The target, a bacterial DUF3842 family protein: MNSKRIVLVLDGQGGGMGTQLIKMLAPVLPADCDLLAVGTNVLATNAMLKAGARRGATGENAVVYNASRADLILGPIGMILANGIMGEVSPRMASAVSGSEAEKILVPSSHCGVQIAGTQDCRLEEYLQSAVTLALRALES

The starting binder, a nanobody: QVQLQESGGGLVQAGGSLRLSCAVSGIAVSEANFYWYRQAPGKQRELVAIILDDGRIYYADSAKGRFTISRDNTKNTVYLQMDNLKPEDTAVYYCNALAERSLYWGQGTQVTVSS

A model of the two together, with the target as the first chain:
Amino acid sequence: MNSKRIVLVLDGQGGGMGTQLIKMLAPVLPADCDLLAVGTNVLATNAMLKAGARRGATGENAVVYNASRADLILGPIGMILANGIMGEVSPRMASAVSGSEAEKILVPSSHCGVQIAGTQDCRLEEYLQSAVTLALRALES
Amino acid sequence: QVQLQESGGGLVQAGGSLRLSCAVSGIAVSEANFYWYRQAPGKQRELVAIILDDGRIYYADSAKGRFTISRDNTKNTVYLQMDNLKPEDTAVYYCNALAERSLYWGQGTQVTVSS
């Protein structure tokens, strides 16, 4: 009945990054968007729900299922790395996220062992504000 | 060097209006994204409004219908027009810019809304 675009926020550990993304994004998200949160664990999911996500789910199958349905995916870059986020991201989860047709807006972190050529290291706050801006632009195209 | 300076805050009665200004130097307002944040005592800073370099505008739910963000390229200034102010709008308001992957903040301007 209601055809809404799905904005999916993924996170692990305590959900700290996902929580900040949702707090910034939820108040400004277009009305035709559904803001979903999926954690690798229940602490991350609950933190993101408390931050303002409309619905949430937890675990590998939830990541796989919701990544295939999303129009836009936000989260730490570790979500596309096999065994990322201290092993919380299974190879199956990483494959599902990276292989999704959704646009991916991913926040780098120094603990992932990934450097992106042509970029500068930024403070977390800078990455998060850029990610929210990129998300809003993606939703207008 | 990019610098932001807010002005226009003050004390106003509930139902009143204020216009905040963010004077920008070091970059043209058309070349960066600008954000208004506010922080009430004891609370976390929250996003209020956004104007992107291409002119697209977004508002937080708390601001919709009452606040208007705009910019003037000739004066190189970003504005936040705040109407129908309520005591819960009392906060320090910050202008913020994202340019070339760096964040720049103004010093903040106090808005106090009395009942």
């Amino acid at each position: 009945m209601n055809s809404k675009r799905i904005v999916l926020v993924l996170d692990g550990q305590g959900g700290g990054m996902g929580t900040q993304l949702i707090k910034m994004l939820a108040p400004v998200l277009p009305a035709d968007c559904d803001l979903l949160a999926v954690g690798t664990n229940v602490l991350a999911t609950n933190a993101m729900l408390k931050a303002g996500a409309r619905r949430g789910a937890t675990g590998e199958n939830a990541v796989v299922y919701n990544a295939s349905r999303a129009d836009l995916i936000l989260g730490p870059i570790g979500m596309i790395l096999a065994n990322g986020i201290m092993g919380e991201v299974s190879p199956r989860m990483a494959s599902a996220v990276s292989g999704s047709e959704a646009e991916k807006i991913l926040v780098p972190s120094s603990h992932c062992g990934v450097q992106i050529a042509g970029t500068q290291d930024c403070r977390l706050e800078e990455y998060l504000q850029s990610a929210v801006t990129l998300a809003l632009r993606a939703l207008e195209s | 060097q990019v610098q932001l300076q807010e002005s226009g805050g003050g004390l106003v009665q509930a139902g009143g209006s204020l216009r905040l200004s963010c004077a920008v130097s070091g970059i043209a307002v058309s070349e960066a994204n600008f954000y208004w944040y506010r922080q009430a005592p004891g609370k976390q800073r929250e996003l209020v409004a956004i104007i992107l370099d291409d002119g697209r505008i977004y508002y937080a739910d708390s601001a919709k219908g009452r606040f208007t963000i705009s910019r003037d390229n000739t004066k190189n200034t970003v504005y936040l027009q705040m109407d129908n102010l309520k005591p819960e709008d009392t906060a320090v308001y910050y202008c913020n810019a994202l340019a070339e992957r760096s964040l720049y903040w103004g010093q903040g301007t106090q808005v106090t809304v009395s009942s």

The site comprises two helical stretches of the target, Lys23 to Val28 and Glu125 to Glu140, and a loop around Gln120 to Cys122. The nanobody meets it with its framework and all three CDR loops. Numbering is sequential along each chain, not by an antibody scheme. All structures and binding effects here are computed, not measured. Each variant is made from the current lead, initially the starting design.

What happens when the binder's CDR3 residue Leu103 is mutated to Lys? Predicted affinity is much lower. Leucine rests against target Glu125, Glu126 and Gln129, with a backbone hydrogen bond to Glu126. Lysine might seem a natural partner for the glutamates, but the variant has no reliable binding pose.

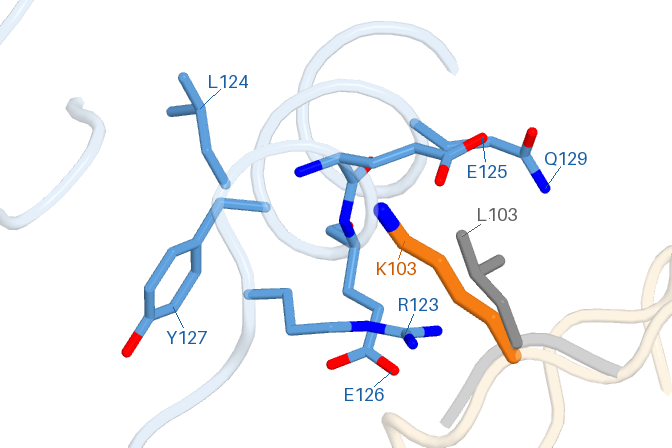
Leu103 (gray) to Lys (orange), overlaid on the earlier pose, with target residues including Glu125, Glu126 and Gln129 in blue. Each close-up shows one of several predicted models, with close polar atoms joined by dashes; the text goes by what most predictions agree on, which may be fewer bonds.

How does Leu103 to Arg compare with the current lead? It also gives far lower predicted affinity. No dependable pose replaces the leucine's contacts, suggesting that a long, positive side chain fits poorly here despite the acidic neighbors.

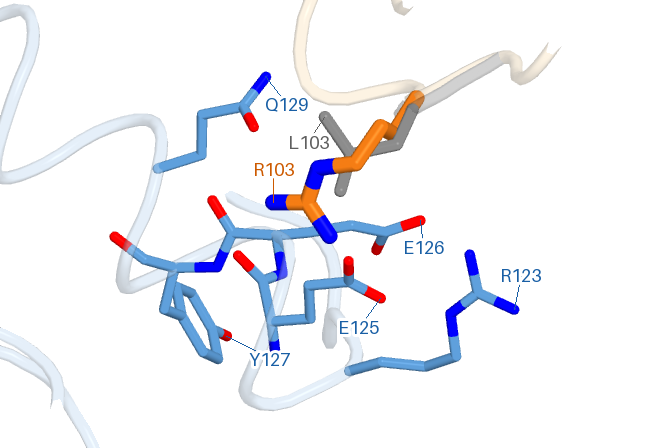
Leu103 to Arg, overlaid on the earlier pose beside target Glu125, Glu126 and Gln129.

What does Glu100 to Asp, also in CDR3, do? Predicted affinity is about the same, so the mutation is not kept. Neither acid touches the target steadily, which may explain the indifference, although binder Leu52 loses contact with target Thr133.

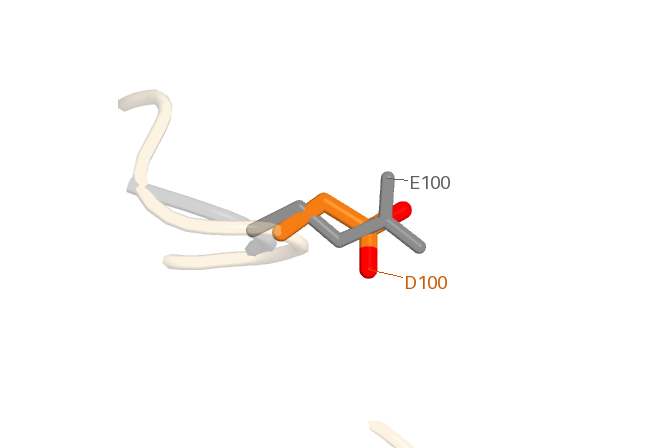
Glu100 to Asp, with no target residue near enough to draw.

Suppose CDR3's Asn96 is changed to His: what follows? The result is much lower predicted affinity. Asparagine hydrogen bonds to target Gln129, which binder Tyr35, Tyr37 and Leu103 also touch. A ring may be too bulky for this cluster, though the new pose is too uncertain to tell.

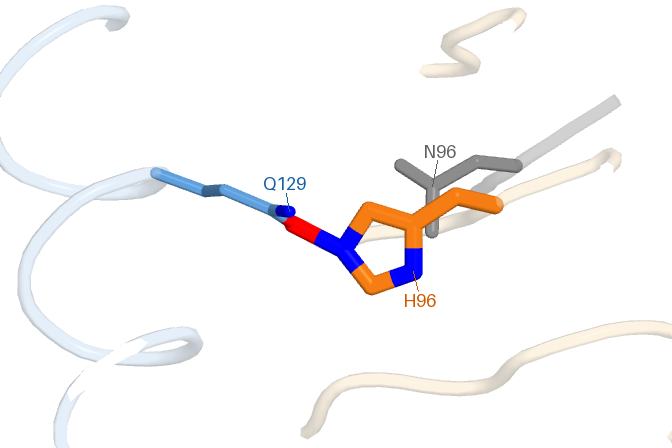
Asn96 to His beside target Gln129.

What about Tyr58 to Met in CDR2? Predicted affinity is lower. Tyrosine lies against target Val28, Leu136 and Glu140, spanning both helices. The variant cannot be placed confidently; perhaps flexible methionine is a poor substitute for a broad ring.

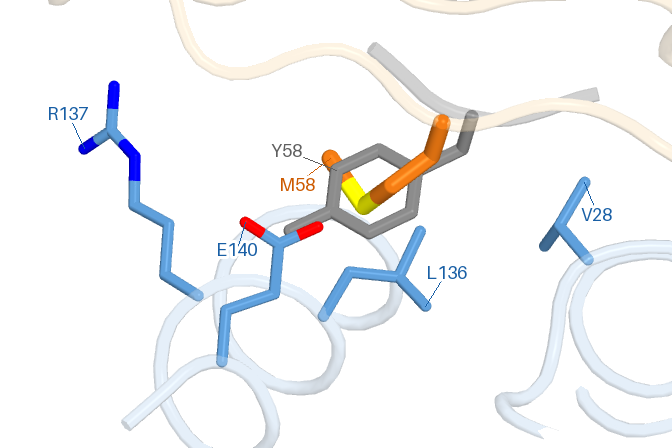
Tyr58 to Met near target Val28, Leu136, Arg137 and Glu140.

How does the binder respond to Asp53 to Gln in CDR2? Predicted affinity hardly moves, and the current lead stays. Aspartate forms a salt bridge with target Arg137, whereas glutamine makes no lasting contact, so this particular bridge seems to contribute little.

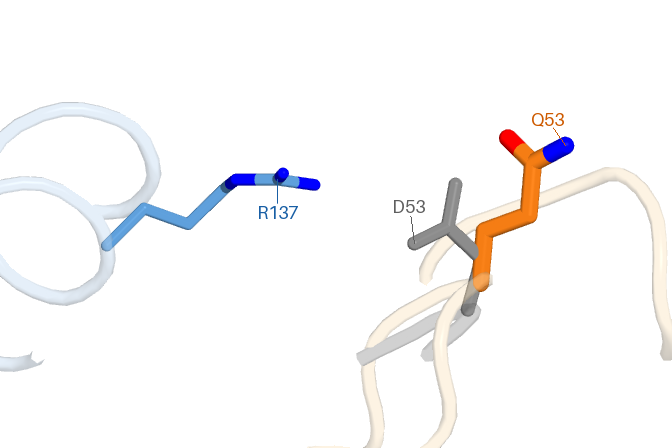
Asp53 to Gln beside target Arg137.

What comes of pairing Arg56 to Lys in CDR2 with Leu103 to Ser? Predicted affinity is essentially unchanged, and the pair is set aside. Arginine sits against target Glu140 and the like-charged Arg137. Lysine keeps only the Glu140 contact, and binder Asp54 gains a salt bridge to Arg137. Serine retains the contacts with target Glu126 and hydrogen bonds to Gln129, but loses Glu125. The mutations could be neutral or could cancel.

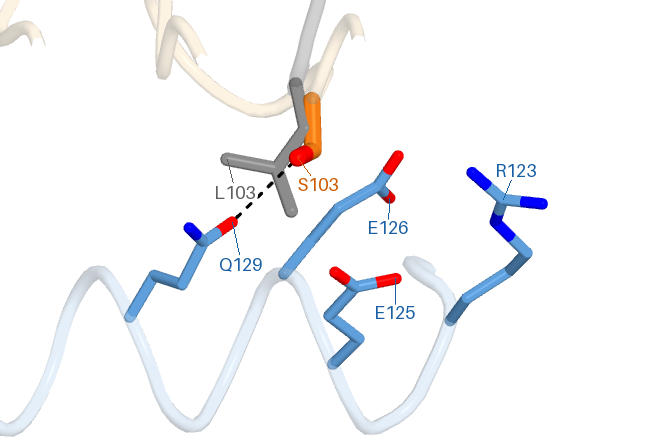
Leu103 to Ser near target Glu125, Glu126 and Gln129.

And Asp54 to Asn in CDR2, together with Leu103 to Asn? This variant has lower predicted affinity. In the current lead, Asp54 has no steady partner, while Leu103 lies along the target helix. Lost leucine packing is plausible, but without a trustworthy pose or separate variants, neither mutation can be blamed.

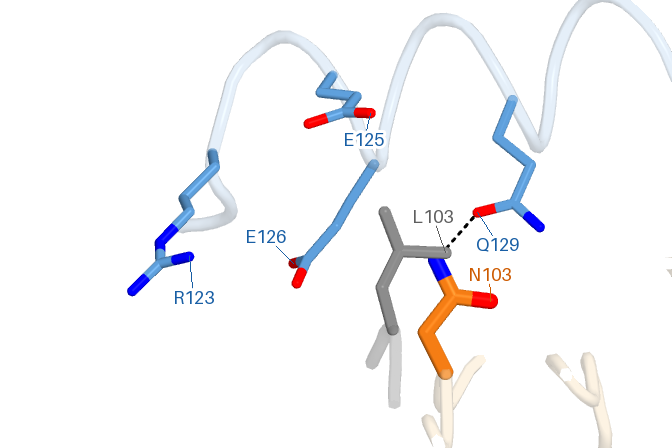
Leu103 to Asn near target Glu125, Glu126 and Gln129.

What if Tyr35 to Thr in CDR1 accompanies Tyr58 to Asp? Predicted affinity falls sharply. Tyr35 leans on target Gln129 and hydrogen bonds to Thr133, a reach threonine probably lacks. Aspartate at 58 would put a charge near hydrophobic Val28 and Leu136 and acidic Glu140 on the target. Either could hurt, and no clear pose emerges.

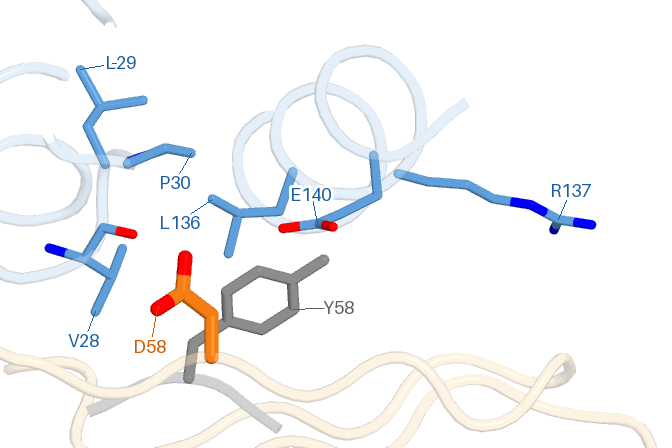
Tyr58 to Asp near target Val28, Leu136, Arg137 and Glu140.

Does Arg101 to Tyr in CDR3 change anything? Predicted affinity stays about level, so arginine remains. Its contact with target Cys122 gives way to tyrosine grazing Cys122 and Glu126, suggesting that the ring finds little to grip.

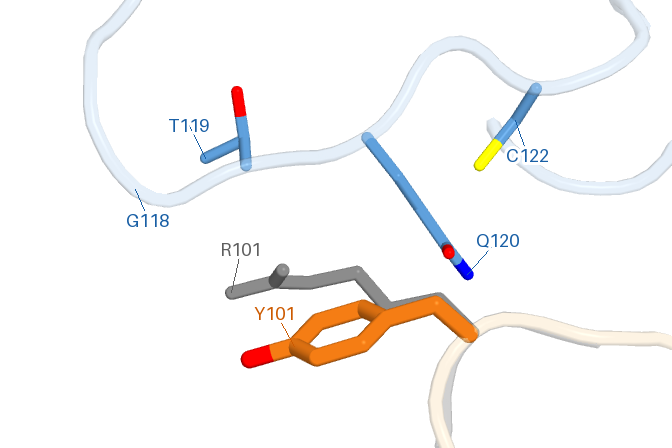
Arg101 to Tyr near target Gly118, Thr119, Gln120 and Cys122.

What is the effect of Asn33 to Asp in CDR1? There is no appreciable change in predicted affinity, and the mutation is dropped. Asparagine only brushes target Thr133 and Arg137, while aspartate forms a salt bridge with Arg137. Binder Tyr35 and Leu98 gain contacts with target Gln129, and Leu52 loses its contact with Thr133. An added bridge need not bring a net gain.

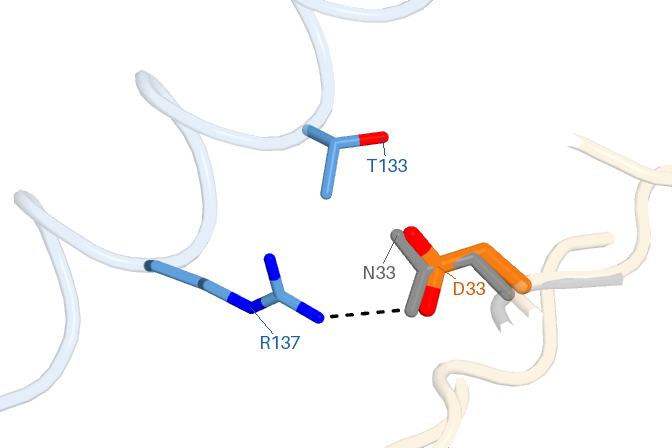
Asn33 to Asp beside target Thr133 and Arg137.

How does Arg56 to Lys fare alone? Predicted affinity is higher, and this becomes the current lead. Lysine keeps the contact with target Glu140 without crowding Arg137, which gains a salt bridge from binder Asp54. Less repulsion and better charge pairing are the likely reasons. In hindsight, Leu103 to Ser probably offsets this benefit in the earlier pair.

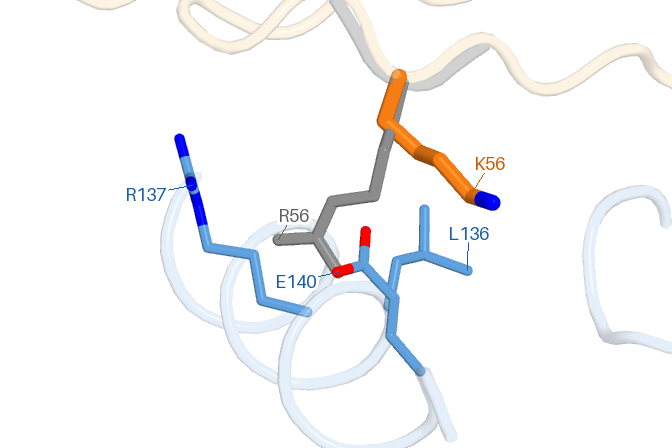
Arg56 to Lys near target Leu136, Arg137 and Glu140.

With Lys56 in place, what does Leu98 to Phe in CDR3 do? It raises predicted affinity and is carried forward. Leucine sits against target Ser130, whereas phenylalanine only skims Gln129. Elsewhere, binder Tyr58 gains contact with target Glu140 and Leu103 loses contact with Gln129. These shifts do not clearly explain the gain.

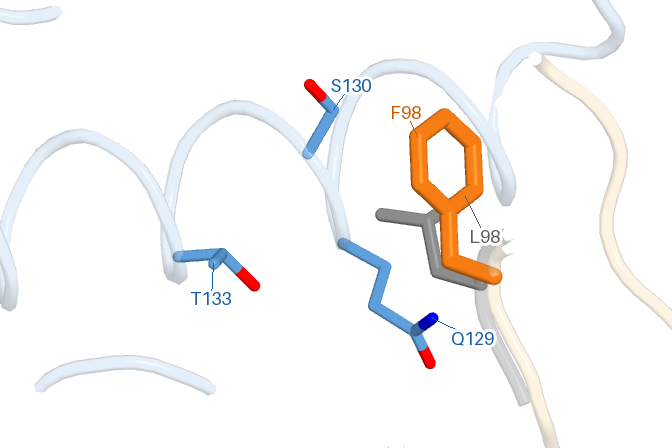
Leu98 to Phe near target Gln129, Ser130 and Thr133.

What results from Asp54 to Glu plus Asn96 to Tyr in the binder? Predicted affinity is far lower. The old residues supply a salt bridge to target Arg137 and a hydrogen bond to Gln129, and the variant has no convincing pose. A ring at 96 recalls the histidine result, but the longer acid may also matter.

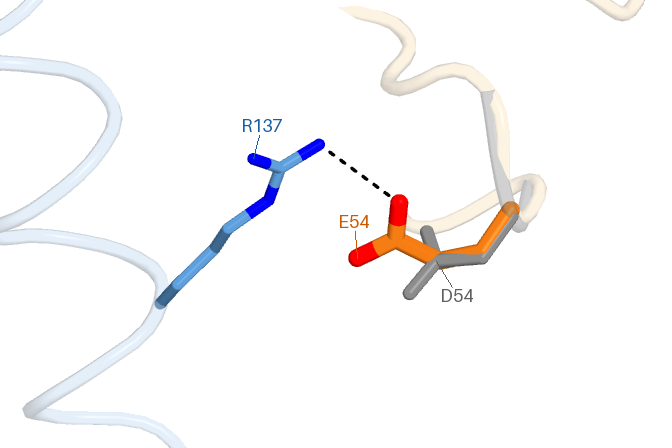
Asp54 to Glu beside target Arg137.

What if the only mutation is Asp54 to Ser? Again predicted affinity is much lower. The salt bridge to target Arg137 disappears, leaving serine in faint contact with Glu140. Binder Leu52 and Leu103 also lose contact with target Thr133 and Glu125, respectively. The Asp54 bridge thus appears important in the current lead.

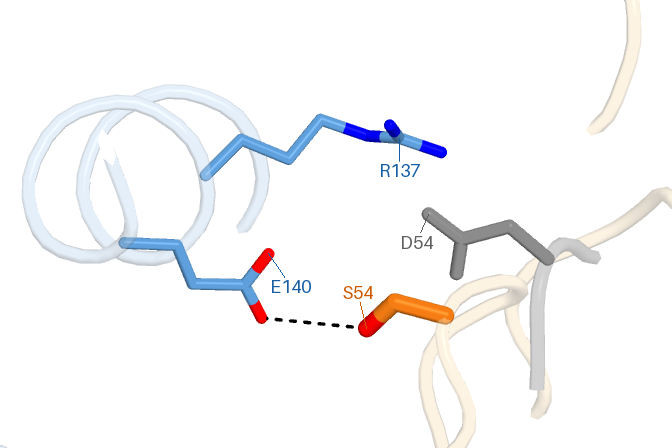
Asp54 to Ser near target Arg137 and Glu140.

How do Arg101 to Gly and Ser102 to Arg act together in CDR3? They give higher predicted affinity, and both join the current lead. Arg101 by now hydrogen bonds to the backbone of target Gly118, whereas glycine only grazes Gln120, Cys122 and Glu126. Ser102 has no steady partner, but arginine there forms a salt bridge with target Glu126. The charge may be better placed, and glycine may help the loop bend, though their contributions cannot be separated.

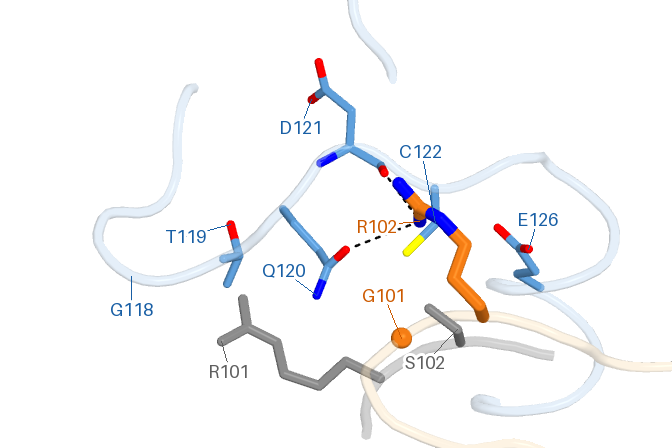
Arg101 to Gly and Ser102 to Arg near target Gly118 through Cys122 and Glu126.

What happens with Gly101 to Glu and Leu103 to Tyr in the same loop? Predicted affinity drops steeply, and neither is kept. Glutamate scarcely reaches target Gln120. Tyrosine lies against target Cys122 and Glu126, giving up leucine's contacts with Glu125 and Gln129. Some contacts appear elsewhere, including a salt bridge from binder Arg45 to target Glu125, but Arg102 loses its bridge to Glu126. Either the added acid or the larger ring could disturb the loop.

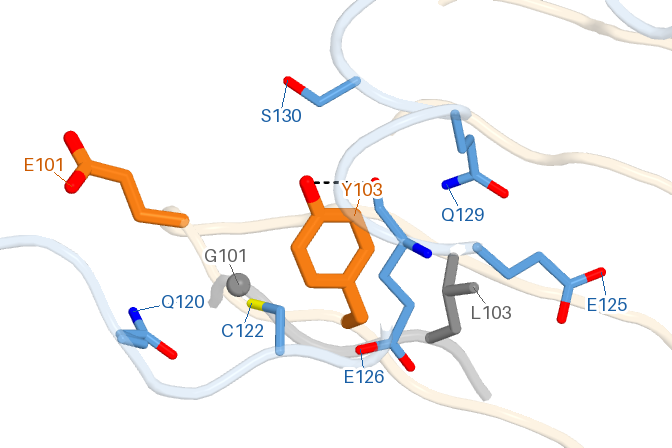
Gly101 to Glu and Leu103 to Tyr near target Gln120, Cys122, Glu125, Glu126 and Gln129.

The best design overall carries Arg56 to Lys, Leu98 to Phe, Arg101 to Gly and Ser102 to Arg: QVQLQESGGGLVQAGGSLRLSCAVSGIAVSEANFYWYRQAPGKQRELVAIILDDGKIYYADSAKGRFTISRDNTKNTVYLQMDNLKPEDTAVYYCNAFAEGRLYWGQGTQVTVSS

Its predicted affinity is much higher than the starting design's, and its interface is modelled with moderate confidence.

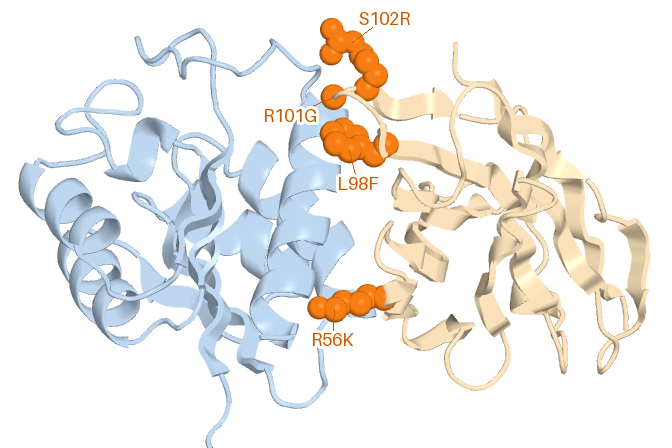
The final complex, with the target pale blue, the binder pale orange and the mutated side chains as orange spheres.

Against this target, the predictions favor a binder that surrounds target Gln129 with Tyr35, Tyr37 and a compact Asn96, and lays the Tyr58 ring against target Leu136 and Glu140. Near target Arg137 they favor Asp54 and lysine over arginine at 56, although that lysine still ends up near the like charge. In CDR3 they favor Phe98, Gly101 together with an Arg102 that reaches target Glu126, and leucine at 103. They weigh against positive side chains at binder position 103, rings at 96, replacing Tyr58, and removing the acid at 54 once it pairs with target Arg137.